# Mutating a nanobody against an ArsR/SmtB family transcription factor

The target was an ArsR/SmtB family transcription factor from Actinomycetes.

Target sequence: MANDPFAILADPVRRRILELLVGAERPAGELVKVIGDEFGIGQPAVSMQLRTLREAGCCRVRAVGSTRWYGLESAGLQGVAQWLAGLSGEPNGQSQTE

Starting nanobody, numbered sequentially rather than by an antibody scheme: DVQLVESGGGLVQPGGSLRLSCAASGRPISTYTMGWFRQAPGKEREFVVAINPFETAYDAVSLEGRFTISRDNAKNTVYLQINSLRPEDTAVYYCASLYYSPDDDGRQKFTPLYWGQGTLVTVSS

Predicted complex (target, then binder):
């Protein structure tokens, strides 16, 4: 339950962090500033959300010099992606073109 | 999946200006670094400019600031303003979405993810 990806994705702050990681690795300070400004929350709150995402396998962190860089970890989201694809159902009508 | 379509190329005179557009579809570009590359006849494709989601621009030093990138996330579109055009600017210009990360030395690394088909700019003498 604590690492349930649906519960992880229910939080708008965590969803926004993940969106920012789609096209780039980003340093922790950038995420703290951008997310903090956007949601009106302080650094400890943003840092806690980053920790929650990392512990859930939804992002990863690496050190480059003295800076920690966050990247998207898609493995933690695979189950949700597959579940959503199953719900959409792929009608065979379009694919019948031979 | 991001699909990119460039437009705005054409024939221009030296000293003129031109604005290229890159319309994106499939996904919002708001989280991507977007960039422009160009390939002159007989040369390799070269980096021109990029802009990150927070509007920080990165340009090739050799282009002397004549190339300005901008983005309009609401229209899912990226622009390239080219000023003081010279014959050596004749090239096919490509829009790209880029994955930004630092390399092990902390230098910027832009890895192309998706490319457009290109738009031709010809600067006649």
């Amino acid at each position: 339950m604590a690492n349930d990806p649906f519960a992880i994705l229910a939080d708008p702050v965590r969803r926004r962090i993940l969106e920012l990681l789609v096209g780039a690795e980003r340093p922790a300070g950038e995420l703290v500033k951008v997310i903090g400004d956007e949601f009106g929350i302080g650094q400890p709150a943003v840092s806690m959300q980053l920790r929650t995402l990392r512990e859930a396998g939804c992002c990863r962190v690496r050190a480059v010099g003295s800076t920690r860089w966050y990247g998207l970890e898609s493995a933690g989201l695979q189950g949700v992606a597959q579940w959503l694809a199953g719900l959409s159902g792929e009608p065979n009508g379009q694919s019948q073109t031979e | 999946d991001v699909q990119l379509v460039e437009s705005g190329g054409g024939l221009v005179q030296p000293g003129g200006s031109l604005r290229l557009s890159c319309a994106a579809s499939g996904r919002p570009i708001s989280t991507y670094t977007m960039g422009w590359f160009r390939q002159a006849p007989g040369k390799e494709r070269e980096f021109v400019v990029a802009i990150n989601p927070f509007e920080t621009a990165y340009d090739a030093v050799s282009l002397e600031g004549r190339f300005t990138i901008s983005r309009d996330n609401a229209k899912n579109t990226v622009y390239l303003q080219i000023n003081s055009l010279r014959p050596e600017d004749t090239a096919v210009y490509y829009c790209a979405s880029l994955y930004y990360s630092p390399d092990d030395d902390g230098r910027q690394k832009f890895t192309p993810l998706y490319w457009g088909q290109g738009t031709l700019v010809t600067v006649s003498s």

All structures and changes in binding described here were predicted by computer, not measured in the laboratory.

Step 1. The starting nanobody served as the first template, the best design so far, and received P102Q in CDR3. The proline lay against target V64 and W69, and its backbone hydrogen-bonded to target R62. The mutant ranked worse. It could not be placed reliably on the target, so its contacts were unknown. A flexible, polar glutamine probably suited this nonpolar patch less well than a ring that also stiffened the loop.

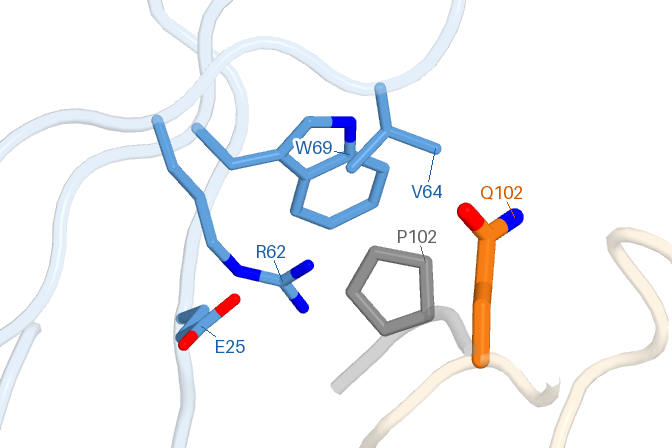
P102Q overlaid on the template pose, with the old side chain in gray, the new one in orange and target E25, R62, V64 and W69 in blue. Dashes in these pictures mark polar contacts in a single prediction; some don't hold up in repeat predictions, and the text doesn't count them.

Step 2. Y99K/S101A changed two CDR3 residues. Y99 covered target G23, A24 and E25, and S101 also touched E25. Computed binding went down, and no dependable pose emerged. Lysine might have paired with the glutamate, but any such attraction apparently did not make up for losing the aromatic ring, the serine hydroxyl or both.

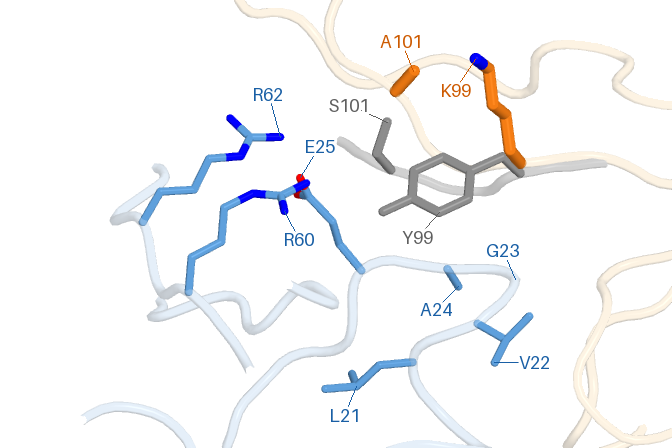
Y99K/S101A overlaid on the template pose, near target G23, A24, E25 and R62.

Step 3. Y99K/D104S again replaced the tyrosine over target G23 to E25, along with a CDR3 aspartate that only grazed target R62 and V64. This pair also underperformed in silico, with an uncertain pose. Suspicion fell on the shared Y99K, although neither step tested it alone.

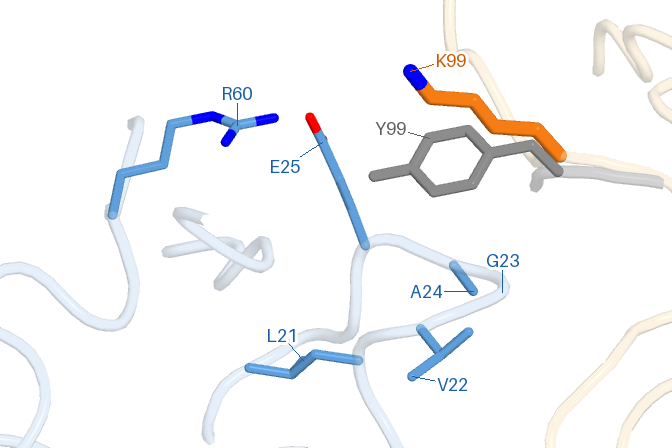
Y99K overlaid on the template pose, beside target L21 to E25 and R60.

Step 4. T31A/Y99R shortened a CDR1 residue touching target E19 and put arginine in place of the tyrosine on target G23 to E25. The combination was expected to hurt, and its position on the target was unresolved. A second positive side chain at 99 had brought no evident benefit, but T31A could have contributed to the loss.

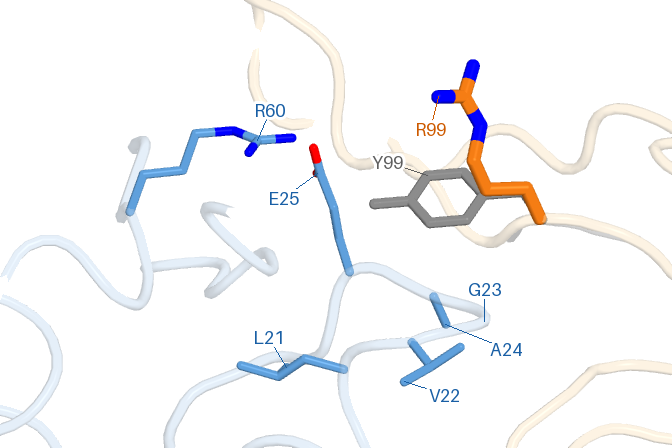
Y99R overlaid on the template pose, with target G23, A24 and E25 among its neighbors.

Step 5. F54V altered CDR2, where the phenylalanine touched target L20, R26, E30 and V34. The mutation was computed to be unfavorable and gave no trustworthy pose. Valine was probably too short to span a surface formed by two hydrophobic residues and, presumably, the carbon portions of two charged ones.

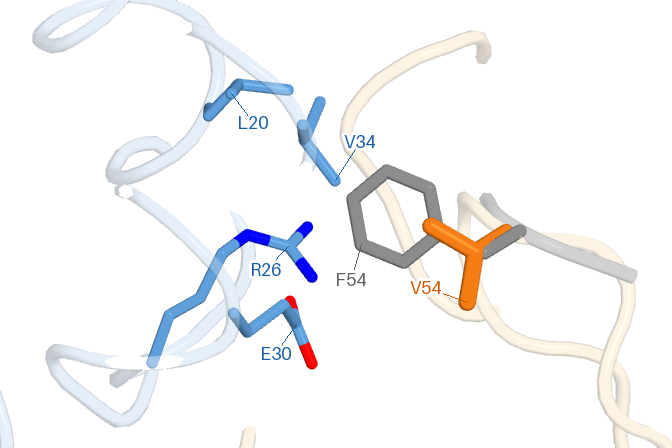
F54V overlaid on the template pose, among target L20, R26, E30 and V34.

Step 6. F54I offered a somewhat larger aliphatic side chain to the same patch of target L20, R26, E30 and V34. It too ranked worse, leaving the binding geometry unclear. Together, the two mutations suggested that hydrophobicity was not enough, and that the reach or flat face of the ring mattered.

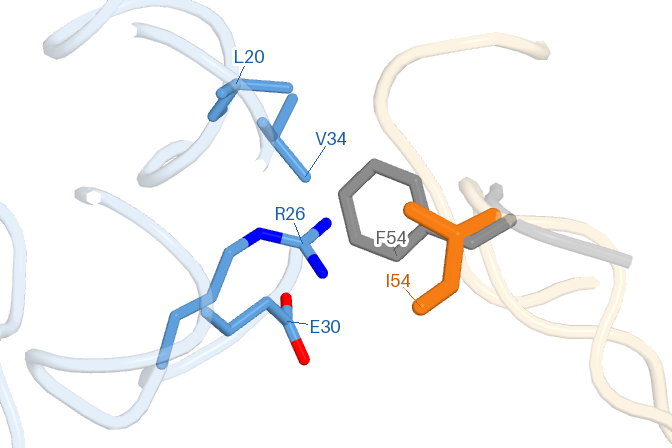
F54I overlaid on the template pose, facing target L20, R26, E30 and V34.

Step 7. Y99Q exchanged the tyrosine on target G23, A24 and E25 for a neutral amide. Computed binding fell, and the complex could not be modelled with confidence. This single mutation showed that position 99 was sensitive in its own right. Glycine and alanine leave the target backbone exposed, and a ring probably covered it better than a slender polar chain.

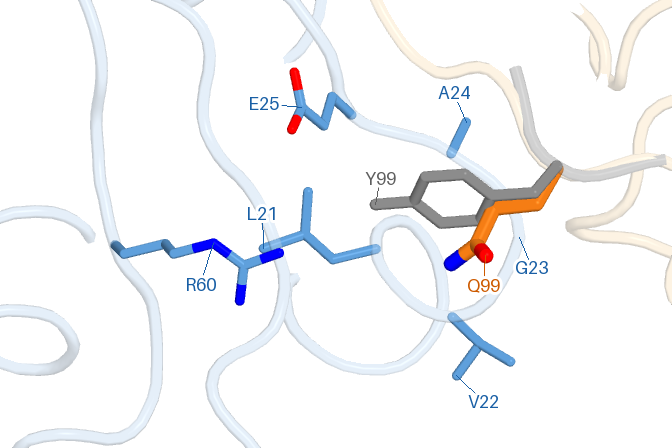
Y99Q overlaid on the template pose, next to target L21 to E25.

Step 8. Y99W placed a larger aromatic group where tyrosine met target G23 to E25. The mutant underperformed in silico and lacked a reliable pose. Aromatic character alone was thus insufficient, and the site seemed to prefer tyrosine's particular shape, its hydroxyl or both.

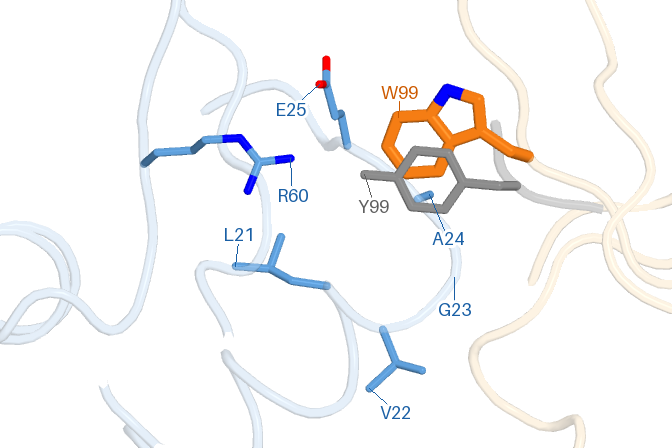
Y99W overlaid on the template pose, alongside target G23, A24, E25 and R60.

Step 9. T31I replaced the CDR1 threonine that touched target E19. The mutant ranked better and became the template. I31 rested against target V22 instead. Isoleucine keeps threonine's branched shape but is larger and entirely nonpolar, which probably made it a good partner for the valine.

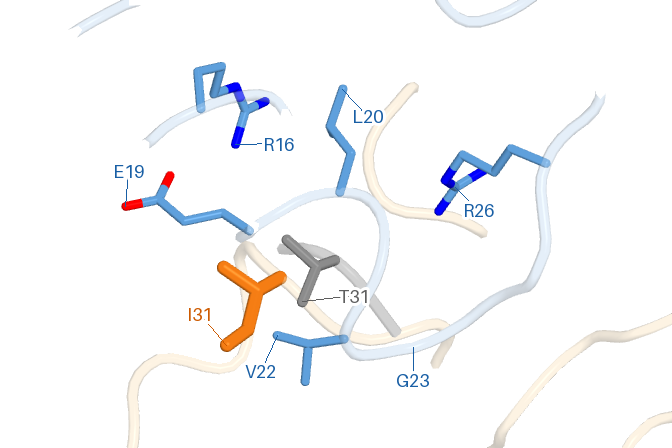
T31I with the surrounding target residues, including E19, V22 and R26.

Step 10. S101T/D104T introduced two threonines into CDR3 of the new template. S101 touched target E25, while D104 had been at the fringe of target R62 and V64. Computed binding dropped sharply, and no convincing pose remained. Branching close to the backbone may have disturbed the loop, but the two effects could not be separated.

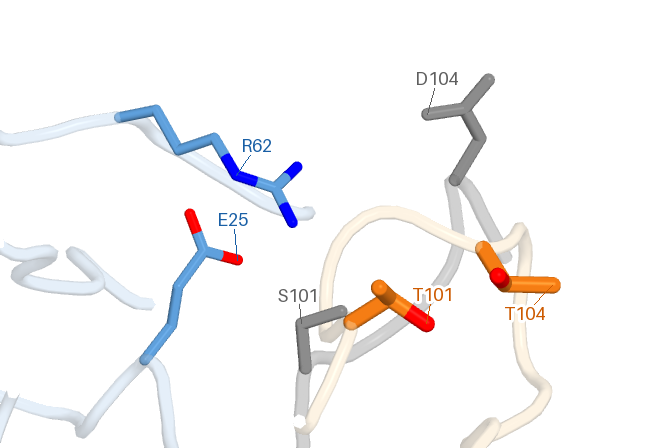
S101T/D104T overlaid on the template pose, near target E25 and R62.

Step 11. I31R/Y100W changed both CDR1 and CDR3. I31 contacted target V22, while Y100 leaned on target A24 and W69 and formed backbone-to-backbone hydrogen bonds with target G23 and E25. The pair ranked far worse, with no settled placement. Arginine may have spoiled the hydrophobic contact, or tryptophan may have crowded the paired backbones.

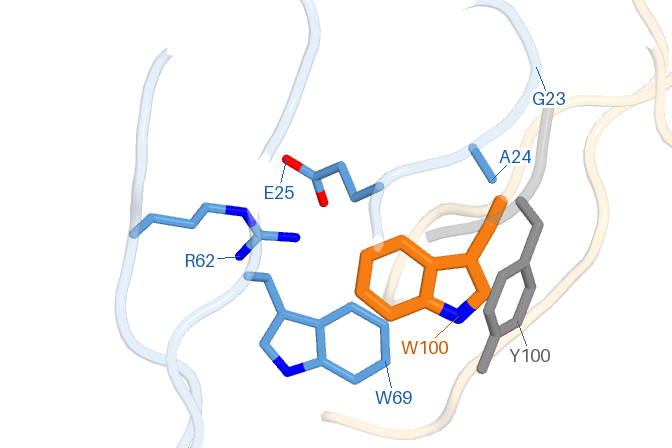
Y100W overlaid on the template pose, close to target G23, A24, E25 and W69.

Step 12. Y100S removed the ring that lay against target A24 and W69, at the position whose backbone bonded to target G23 and E25. The mutation was computed to be favorable and was carried forward with T31I. S100 gave up the ring's contacts but kept both backbone bonds, and nanobody P102 gained a contact with target E25. The main chain appeared to do the essential work here, and a small side chain may have let the loop settle more closely.

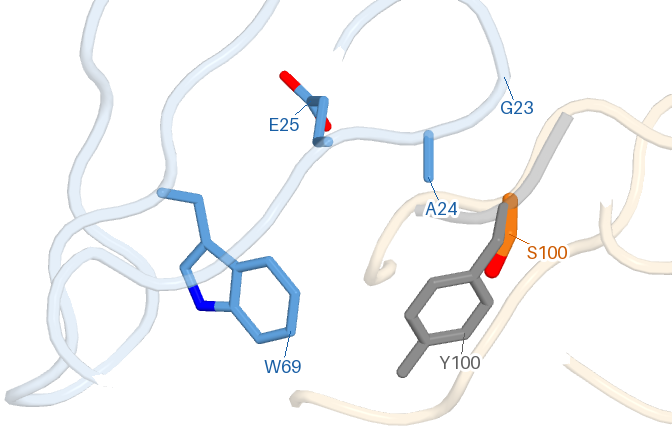
Y100S beside target G23, A24, E25 and W69.

Step 13. Y99F/S100N removed the hydroxyl from Y99, which now covered target V22 to E25, and enlarged S100, the backbone partner of target G23 and E25. This variant underperformed in silico by a wide margin. Both positions nevertheless kept their contacts, while nanobody P102 lost its contact with target E25 and nanobody F54 gained one with target L20. These small shifts did not explain so large a drop, and either mutation could have been responsible.

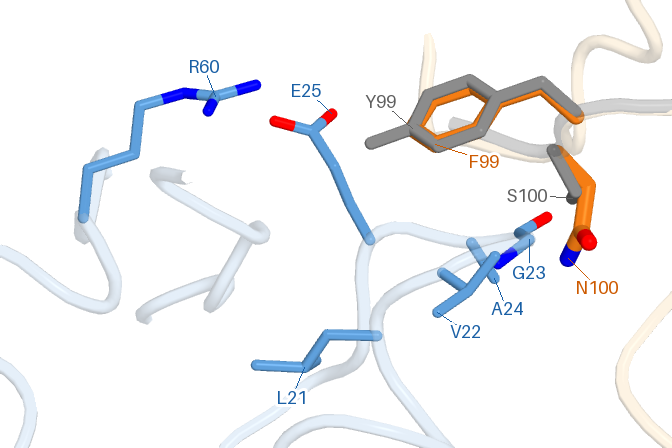
Y99F/S100N with target L21 to E25 and R60.

Step 14. N52S/P53M altered CDR2, where N52 had no consistent contact with the target and P53 by now only brushed target R26. Computed binding went up, and both mutations entered the template. S52 still made no stable contact, and M53 lightly touched target L20 and R26. In CDR3, Y99 gained a hydrogen bond to the backbone of target E25. The benefit may therefore have been indirect, through a small change in how the nanobody sat, and could not be assigned to either mutation alone.

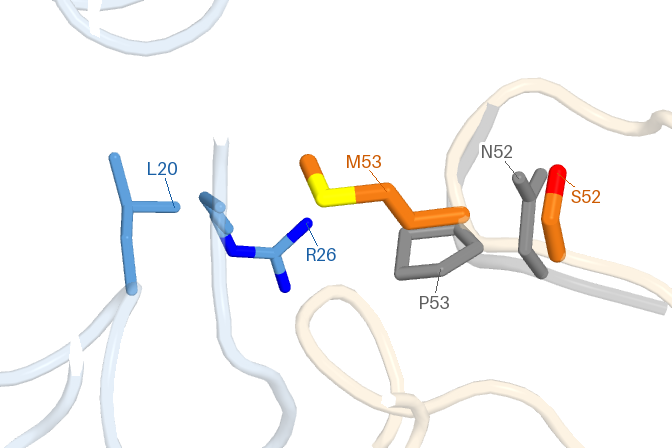
N52S/P53M near target L20 and R26.

Step 15. I31L/P102L put leucine at two contact positions. I31 touched target V22 and bonded through its backbone to target R26, while P102 touched target E25 and W69 and bonded through its backbone to target R62. The pair was expected to hurt considerably, and its pose was indeterminate. Both sites stayed nonpolar, which suggested that shape or backbone restraint mattered at one or both. A need for proline would also fit step 1.

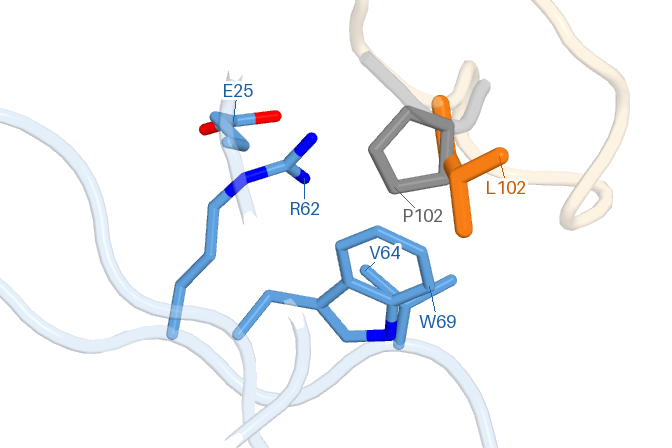
P102L overlaid on the template pose, among target E25, R62, V64 and W69.

Step 16. S100F restored a ring at the position where serine made only backbone hydrogen bonds to target G23 and E25. The mutant ranked worse, and the template was retained. F100 kept those bonds and recovered the contacts with target A24 and W69 that tyrosine had made. As in step 12, the added contact did not pay, perhaps because a bulky side chain compromised the fit of the loop.

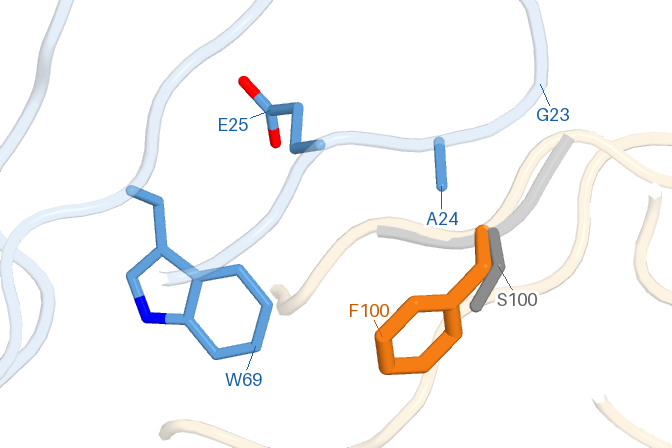
S100F against target G23, A24, E25 and W69.

The best design overall carried T31I/N52S/P53M/Y100S. It ranked far better than the starting nanobody, and its interface was predicted with moderate confidence.

Final sequence: DVQLVESGGGLVQPGGSLRLSCAASGRPISIYTMGWFRQAPGKEREFVVAISMFETAYDAVSLEGRFTISRDNAKNTVYLQINSLRPEDTAVYYCASLYSSPDDDGRQKFTPLYWGQGTLVTVSS

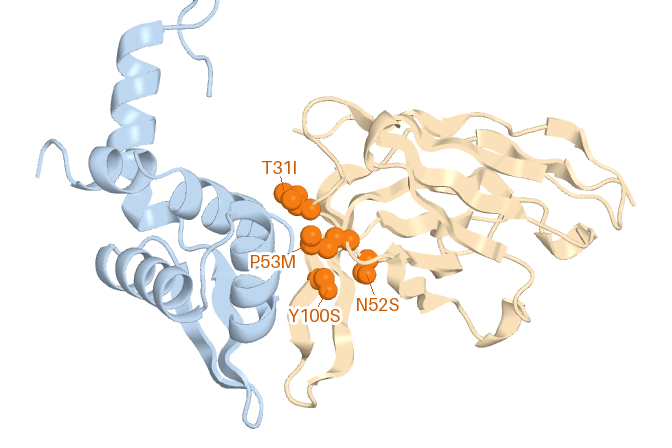
The final complex, with the target in pale blue, the nanobody in pale orange and the side chains that differ from the start as orange spheres.

The predictions favored a binder that gripped target V22 to E25 with CDR3, using both ring contact and backbone hydrogen bonds. Tyrosine was preferred at nanobody position 99, where it covered this stretch and bonded to the backbone of target E25. Position 100 did best with a small serine, leaving its main chain to pair with target G23 and E25. S101 lay against target E25, and P102 met target E25, R62 and W69.

Around this core, the predictions favored a branched hydrophobic isoleucine at nanobody position 31 against target V22, next to Y32 on target V22 and G23, and a phenylalanine at 54 against target E30 and V34. S52 and M53 were favorable as a pair, despite little direct contact. The changes to avoid were glutamine or tryptophan at 99, aromatic bulk at 100, valine or isoleucine at 54, and glutamine in place of P102. Positive charges at 31 or 99 and replacements of S101 also appeared only in variants that ranked worse, although none was tested alone.